Antibody variants against a DUF2442 domain-containing protein

The site on this DUF2442 domain-containing protein from Thermotogae posed a mixed chemical problem. Aromatic rings lay beside acidic side chains and stretches of loop backbone, so a binder had to cover nonpolar surface while supplying hydrogen-bond partners close by. Every structure and binding effect described here was predicted by computation, not measured.

Target sequence: MSIGVKSIKSCKPYQLILEFSNGEERAIDLEGILNKGKFSELRDPKVFCSACISFDTIQWSNGLDICPEYLFDHSRPIAALR

Starting antibody Fv: VH: QVQLQESGPGLVKPSETLSLTCTVSGFSVSENYLHWVRQAPGKGLEWLGVINQNGQTYYNTPFTSRLTISVDTSKNQFSLKLSSVTAADTAVYYCARQGLGYRIHWGQGTLVTVSS VL: EIVLTQSPDFQSVTPKEKVTITCRASQSDFLSPHWYQQKPDQSPKLLIKHESTLMSGIPSRFSGSGSGTDFTLTINSLEAEDAATYYCQQGLPIRRTFGQGTKLEIK

In silico complex, binder last:
């Protein structure tokens, strides 16, 4: 029972709405990682919204990816946005 | 209770294929991330590769041409094949299951020696 | 591709001392490592996931921190049972290489 990212529902720099393998849709704000090494390249909105699904997680055009458990743990359920 | 057990020949001749099976219980091979890791005697851990719930594989770079990881859902097993082995492939081989919350369950490990 | 270099390779330590093990990544393209403990003739054991999250059942004397390419595992009051080899591992889904290990021996 591993958690993975199934789809990307929306991208607005620097927030993503992700659908996880458990059926949840969750929002994650990634602005906090943009000061960390190669992740600073994601500040370009074109690169940030290049995110696609690869091996159960998101991967950007510059080759970066993030562990799906990290994404789940640092995201918020969409219901919490009501 | 989650358990993993490696099995296969303990001795493999150079140039042949090393073949191991991990038999699991307490979870389904089709619902987990499954890893192979090895450790040469007196050396550090070396991650070999992973297979995901969809059967997609990713292999550590040095092994991409020689390594195959596969799943047999009917037997609840997954396997490792490493072709063209040399003495450098002598190691303890571990299978491991990565579950929810990054909980890792390891097999006991099995020593495979590559020697004439 | 990414090399994780640990320091030191080995260290002899006295119980109750604070021990720091470092892990340096050759590239700055991942967020957080995992940390494992391995005792002789045993399978590895996950201590810390995602840089700083302590796994259930792991003593609170263990902690992790870091940023960019430099990460640390700290043992805040070493116990004799902590004699083991420690490994950092990339926390990425498809790049899961290990550091070379740090062996701790109790004096």
């Amino acid at each position: 029972m591993s958690i993975g990212v199934k789809s990307i529902k929306s991208c607005k720099p620097y927030q993503l709405i992700l659908e996880f393998s458990n059926g949840e849709e969750r929002a994650i704000d990634l602005e906090g990682i943009l000061n960390k090494g190669k992740f600073s390249e994601l500040r370009d909105p074109k690169v940030f919204c290049s995110a696609c699904i690869s091996f159960d997680t998101i991967q950007w055009s510059n080759g970066l990816d993030i562990c799906p458990e990290y994404l789940f743990d640092h995201s918020r359920p969409i219901a919490a946005l009501r | 209770q989650v358990q993993l057990q490696e099995s296969g020949p303990g001795l493999v001749k150079p140039s042949e294929t090393l073949s191991l099976t991990c038999t699991v219980s307490g979870f389904s091979v089709s619902e987990n991330y499954l890893h192979w890791v090895r450790q040469a005697p007196g050396k550090g851990l070396e991650w070999l590769g992973v297979i995901n719930q969809n059967g997609q594989t990713y292999y550590n770079t040095p092994f991409t041409s020689r390594l195959t990881i596969s799943v047999d859902t009917s037997k609840n097993q997954f396997s490792l094949k490493l072709s063209s082995v040399t003495a450098a492939d002598t190691a303890v081989y571990y299978c491991a299951r990565q579950g929810l919350g990054y909980r890792i369950h390891w097999g006991q490990g099995t020593l495979v020696t590559v020697s004439s | 591709e990414i090399v994780l270099t640990q320091s030191p390779d080995f260290q002899s330590v006295t119980p109750k001392e604070k021990v720091t093990i470092t892990c340096r990544a050759s590239q700055s393209d991942f967020l957080s490592p995992h940390w494992y403990q391995q005792k002789p003739d045993q399978s590895p054991k996950l201590l810390i996931k995602h840089e700083s999250t302590l796994m259930s059942g792991i003593p609170s004397r263990f902690s992790g921190s870091g940023s960019g390419t430099d990460f640390t595992l700290t043992i805040n009051s070493l116990e004799a049972e902590d004699a083991a080899t420690y490994y950092c591992q990339q926390g990425l889904p498809i790049r899961r290489t290990f550091g070379q290990g740090t062996k701790l021996e109790i004096k």

Residues were numbered sequentially along each chain, not by an antibody scheme. Each round edited the best design so far, the incumbent, and was compared with it.

Round 1. Heavy-chain glutamate 31 to phenylalanine and asparagine 32 to tyrosine in CDR-H1, with glycine 101 to arginine in CDR-H3, were predicted to impair binding. The first two positions had only grazed target Met1 and Ser2, while the glycine backbone had hydrogen-bonded to target Glu69. The variant could not be placed reliably, so its contacts offered no explanation.

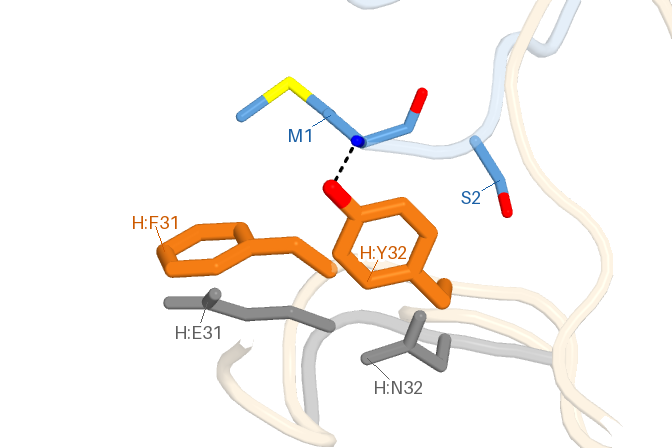
Heavy-chain glutamate 31 to phenylalanine and asparagine 32 to tyrosine, with old side chains gray, new ones orange, and target Met1 and Ser2 blue. In every panel, a dashed line is a polar contact in that particular model; some don't hold up in repeat predictions, and the text doesn't count them.

Round 2. Heavy-chain glutamine 53 to leucine in CDR-H2, with light-chain proline 93 to phenylalanine and isoleucine 94 to arginine in CDR-L3, was predicted to improve binding, giving a new incumbent. Leu53 traded a hydrogen bond to target Ser2 for packing and a backbone hydrogen bond with target Asp56. Phe93 kept contact with target Thr57, Cys67 and Pro68 and reached Phe55. Arg94 formed a salt bridge with target Asp65 and hydrogen bonds to Ser54 and Gln59. A ring and a cation plausibly suited this aromatic, acidic patch, though no edit was isolated.

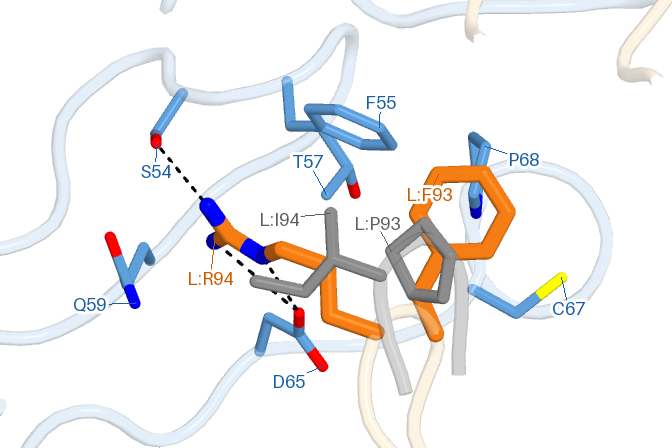
Light-chain proline 93 to phenylalanine and isoleucine 94 to arginine, with target Ser54, Phe55, Thr57, Gln59, Asp65, Cys67 and Pro68.

Round 3. Heavy-chain arginine 97 to glutamine and light-chain glycine 91 to threonine left predicted binding about the same and were not kept. These CDR-H3 and CDR-L3 positions had brushed target Met1 and Cys67, respectively. Neither replacement held a lasting contact, suggesting that both were peripheral.

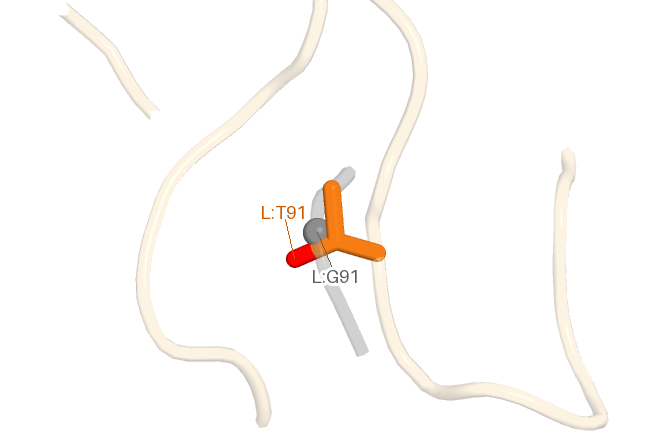
Light-chain glycine 91 to threonine, with no target residue near enough to draw.

Round 4. Heavy-chain leucine 53 to valine and glycine 99 to serine, with light-chain leucine 92 to isoleucine, were predicted to impair binding. Val53 lost both interactions with target Asp56, Ile92 lost packing against target Phe39, and Ser99 made only faint contacts. The two beta-branched side chains may have fitted their loops poorly, but the cause was not separable.

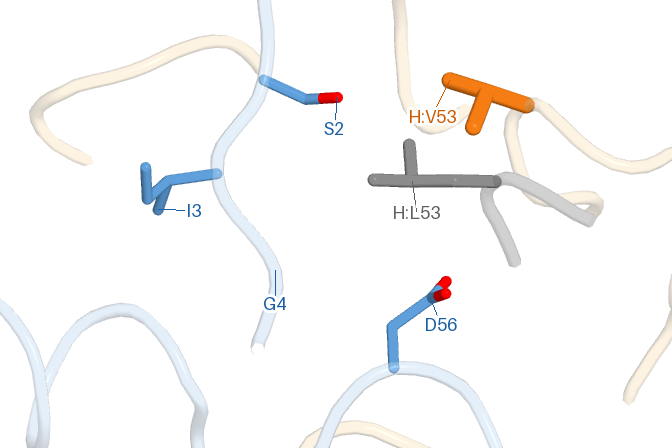
Heavy-chain leucine 53 to valine, beside target Ser2, Ile3, Gly4 and Asp56.

Round 5. Heavy-chain asparagine 52 to glutamate and tyrosine 102 to arginine were predicted to impair binding severely. In CDR-H2, Asn52 had lain against target Phe55 and hydrogen-bonded to Asp56; in CDR-H3, Tyr102 had covered target Cys67 and Glu69. No dependable arrangement of the new complex emerged, so repulsion between the glutamate and target Asp56 remained a conjecture.

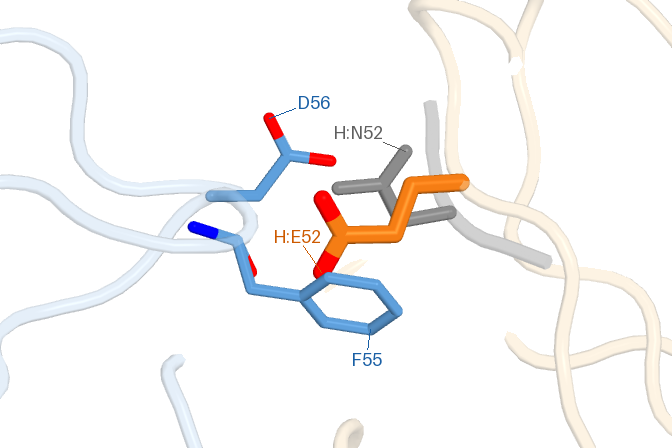
Heavy-chain asparagine 52 to glutamate, overlaid on the earlier design's pose, with target Phe55 and Asp56.

Round 6. Heavy-chain tyrosine 33 to methionine and threonine 57 to tryptophan accompanied light-chain leucine 92 to isoleucine, a combination predicted to impair binding. Met33 in CDR-H1 still met target Ser2 and Asp56, but lacked the tyrosine's packing against target Ile3 and Pro68 and its hydrogen bond to the Ile3 backbone. Trp57 stayed marginal, and Ile92 again lost target Phe39. Either loss could have mattered.

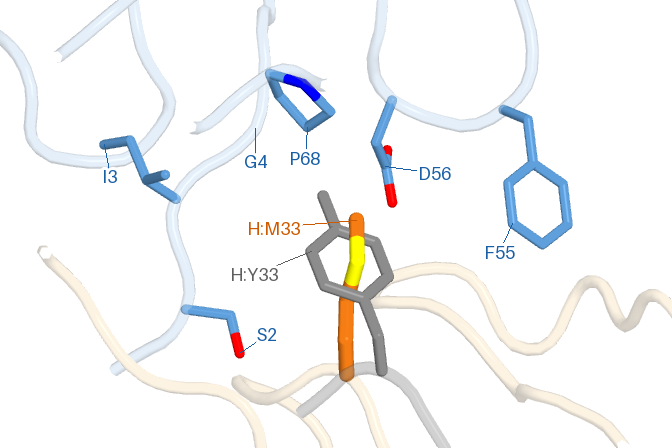
Heavy-chain tyrosine 33 to methionine, among target Ser2, Ile3, Gly4, Phe55, Asp56 and Pro68.

Round 7. Heavy-chain leucine 53 to lysine made no clear difference to predicted binding, and the incumbent stood. A salt bridge to target Asp56 replaced the leucine's packing and backbone hydrogen bond, while heavy-chain Asn54 lost its bond to the same aspartate. The new charge pair apparently only offset those losses.

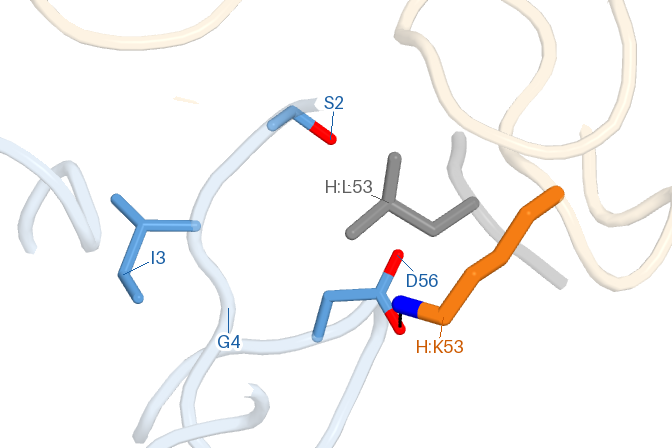
Heavy-chain leucine 53 to lysine, near target Ser2, Ile3, Gly4 and Asp56.

Round 8. Together, heavy-chain tyrosine 33 to leucine and leucine 100 to aspartate were predicted to impair binding. Leu33 offered just a backbone hydrogen bond to target Ser2 in place of the ring's broad packing. Asp100 in CDR-H3 gave up a backbone bond to target Met1 and contact with Ile3, and brought an acid near target Glu69. Both the missing ring and the added charge were plausible causes.

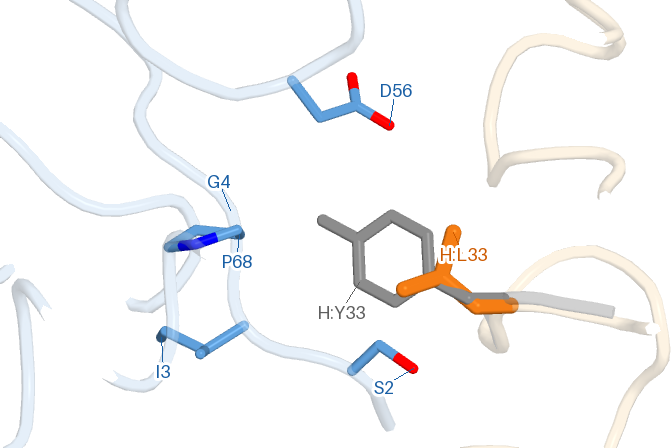
Heavy-chain tyrosine 33 to leucine, with target Ser2, Ile3, Gly4, Asp56 and Pro68.

Round 9. Heavy-chain asparagine 52 to valine and glutamine 56 to tryptophan, with light-chain arginine 95 to histidine, were predicted to impair binding greatly. Val52 still touched target Asp56 but lost the hydrogen bond to it and the contact with Phe55. Trp56 rested on target Phe55 as the glutamine had, and Arg95 had been only marginally engaged. With round 5, this suggested a need for the heavy-chain Asn52 amide, without isolating it.

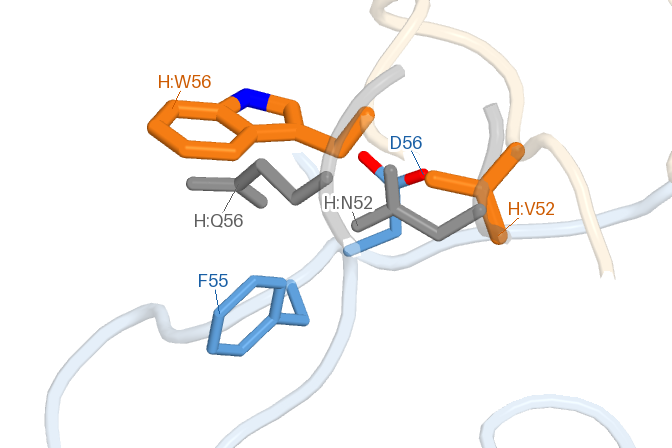
Heavy-chain asparagine 52 to valine and glutamine 56 to tryptophan, beside target Phe55 and Asp56.

Round 10. With heavy-chain leucine 100 to asparagine alone, predicted binding was essentially unchanged, and the leucine stayed. Its backbone bond to target Met1 and packing against Ile3 gave way to glancing contacts, so those interactions appeared dispensable.

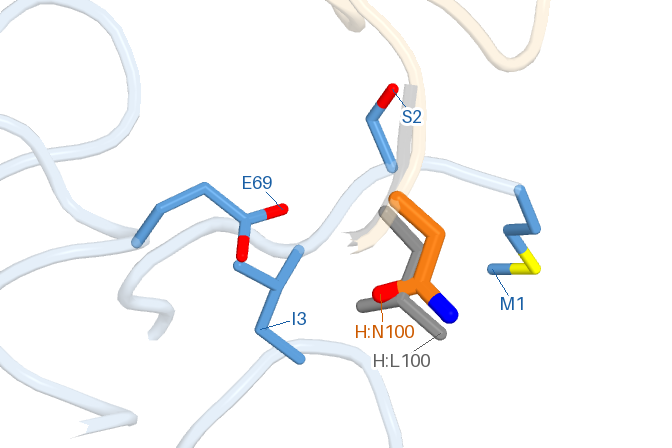
Heavy-chain leucine 100 to asparagine, near target Met1, Ser2, Ile3 and Glu69.

Round 11. Heavy-chain leucine 53 to tryptophan and arginine 97 to leucine, with light-chain histidine 50 to phenylalanine, were predicted neither to improve nor to impair binding appreciably. Neither new heavy-chain residue engaged the target steadily, whereas Phe50 in CDR-L2 kept target Cys67 and Tyr70 and added Glu69. Gains and losses may have balanced, and the incumbent remained.

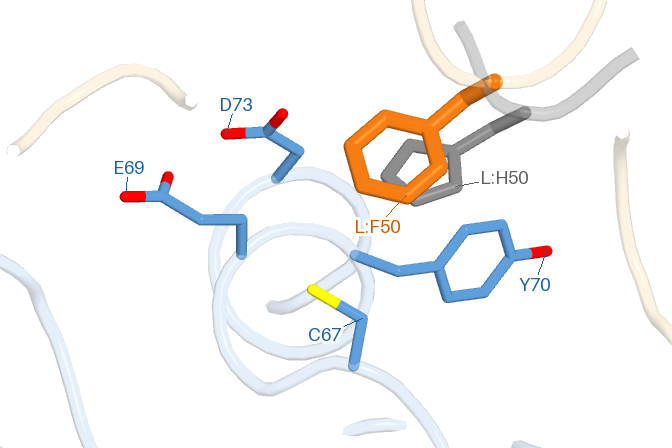
Light-chain histidine 50 to phenylalanine, with target Cys67, Glu69, Tyr70 and Asp73.

Round 12. A single CDR-L2 edit, light-chain glutamate 51 to aspartate, was predicted to improve binding and was carried forward. The shorter acid gave up a salt bridge with target Lys36 and settled against Tyr70 and His74 on a target helix. Meanwhile, light-chain Leu31 gained packing against target Ile33 and Lys36. The closer fit seemingly outweighed the ion pair.

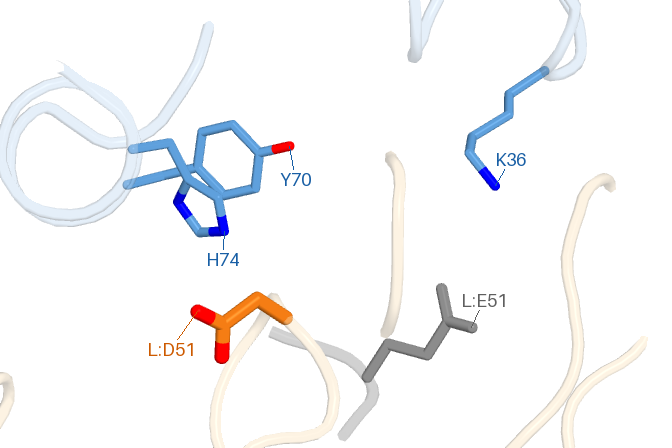
Light-chain glutamate 51 to aspartate, among target Lys36, Tyr70 and His74.

Round 13. Heavy-chain glutamate 31 to tyrosine, leucine 53 to tyrosine and tyrosine 102 to asparagine were predicted to impair binding sharply. Tyr31 preserved the contacts with target Met1 and Ser2, but Tyr53 let go of target Asp56. Asn102 made a backbone hydrogen bond to target Glu69 but no longer packed there or against Cys67. Because round 11 had tolerated a similar loss at position 53, position 102 was the likelier cause.

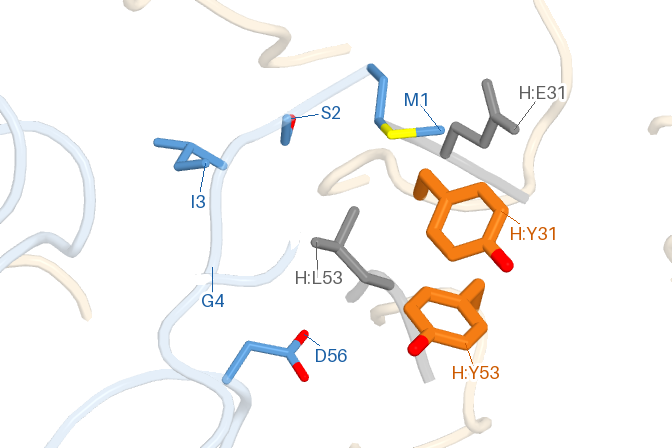
Heavy-chain leucine 53 to tyrosine and glutamate 31 to tyrosine, with target Met1, Ser2, Ile3, Gly4 and Asp56.

Round 14. For heavy-chain asparagine 32 to isoleucine and glycine 99 to phenylalanine, the prediction was a large impairment of binding. Both positions merely skimmed the target's N-terminus before and after. Nearby, however, heavy-chain Leu100 lost its bond to target Met1 and heavy-chain Tyr102 left target Cys67, suggesting that the added bulk disturbed CDR-H3.

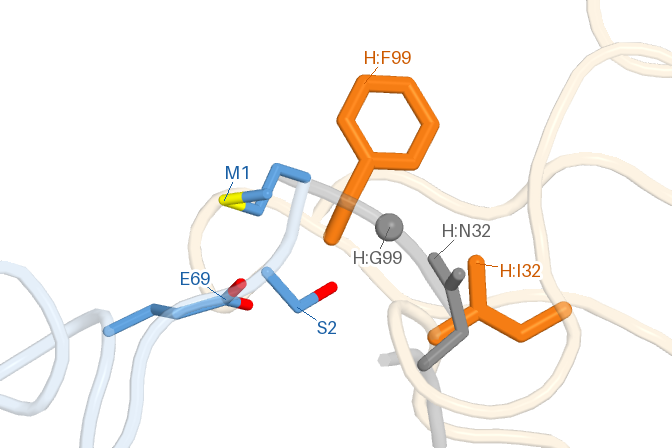
Heavy-chain glycine 99 to phenylalanine and asparagine 32 to isoleucine, near target Met1, Ser2 and Glu69.

Round 15. Heavy-chain glycine 101 to aspartate and light-chain leucine 92 to phenylalanine were predicted to impair binding. Asp101 lost the backbone bond to target Glu69 and sat near target Asp73, where repulsion was likely. Phe92 lay against target Cys67 and Pro68 instead of Asp65, perhaps crowding light-chain His50 and Phe93, both of which lost some packing.

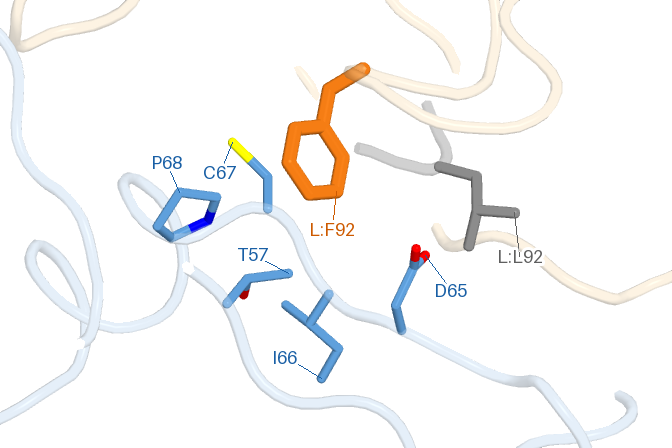
Light-chain leucine 92 to phenylalanine, with the old binder overlaid on the new pose beside target Thr57, Asp65, Ile66, Cys67 and Pro68.

Round 16. Heavy-chain tyrosine 58 to serine and light-chain leucine 92 to glutamine were predicted to improve binding, and both entered the incumbent. Ser58 in CDR-H2 still touched target Phe55 despite its smaller size. Gln92 stayed against target Asp65 and added a hydrogen bond to the target Gly63 backbone. An amide plausibly suited that polar loop, although the two edits were not tested apart.

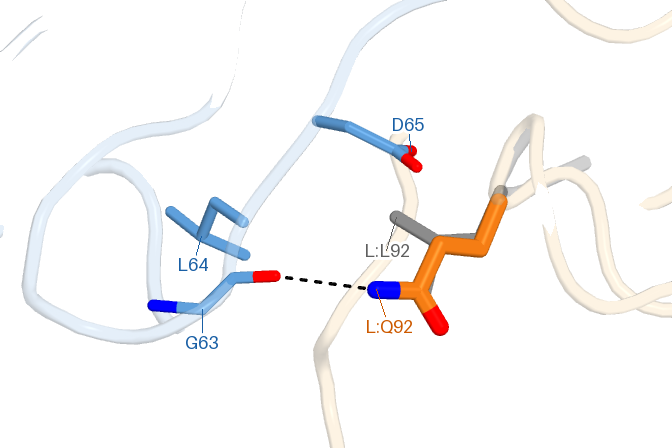
Light-chain leucine 92 to glutamine, beside target Gly63, Leu64 and Asp65.

Round 17. Heavy-chain leucine 100 to arginine and tyrosine 102 to leucine left predicted binding roughly level and were not adopted. Arg100 lost the bond to target Met1 but kept Ile3 and reached Phe72. Leu102 left target Cys67 yet packed against Glu69, so a nonpolar side chain may have partly stood in for the ring.

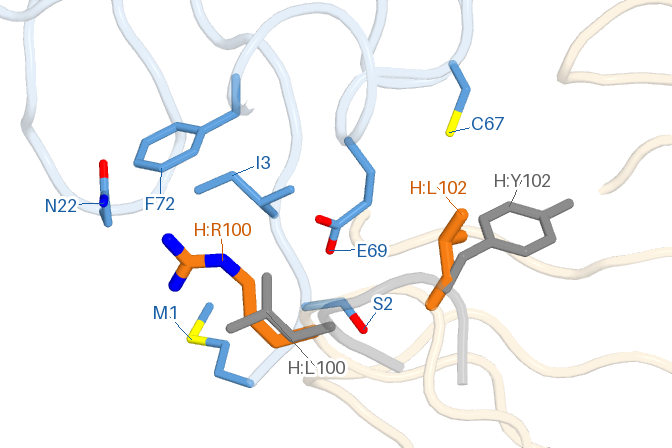
Heavy-chain leucine 100 to arginine and tyrosine 102 to leucine, with target residues including Met1, Ile3, Cys67, Glu69 and Phe72.

The round 16 design was the best overall and was predicted to bind far better than the start. It carried heavy-chain Leu53 and Ser58 and light-chain Asp51, Gln92, Phe93 and Arg94, and its interface was modelled with confidence.

Final sequence: VH: QVQLQESGPGLVKPSETLSLTCTVSGFSVSENYLHWVRQAPGKGLEWLGVINLNGQTSYNTPFTSRLTISVDTSKNQFSLKLSSVTAADTAVYYCARQGLGYRIHWGQGTLVTVSS VL: EIVLTQSPDFQSVTPKEKVTITCRASQSDFLSPHWYQQKPDQSPKLLIKHDSTLMSGIPSRFSGSGSGTDFTLTINSLEAEDAATYYCQQGQFRRRTFGQGTKLEIK

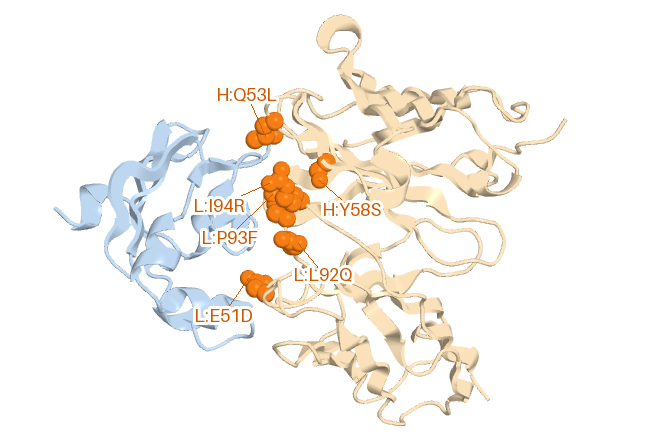
The final complex, with the target pale blue, the binder pale orange and side chains that differ from the start as orange spheres.

On the light chain, the predictions favored an aromatic ring at 93 across target Phe55, Cys67 and Pro68, flanked by hydrogen-bonding side chains: glutamine at 92 and arginine at 94. They also favored the shorter acid at light-chain 51, against target Tyr70. On the heavy chain, the best designs kept tyrosine at 33 against the target's N-terminus, a small amide at 52 for target Asp56, and a sizeable side chain able to pack at 102. Heavy-chain 53 and 100 accepted some variety, and 58 needed no ring.

The predictions disfavored combinations that replaced heavy-chain Tyr33, Asn52, Gly99 or Gly101, put bulky residues at heavy-chain 32 or strongly polar ones at 102, or brought CDR-H3 acids toward target Glu69 and Asp73. Those cautions came from grouped edits, so each position's share remained an inference.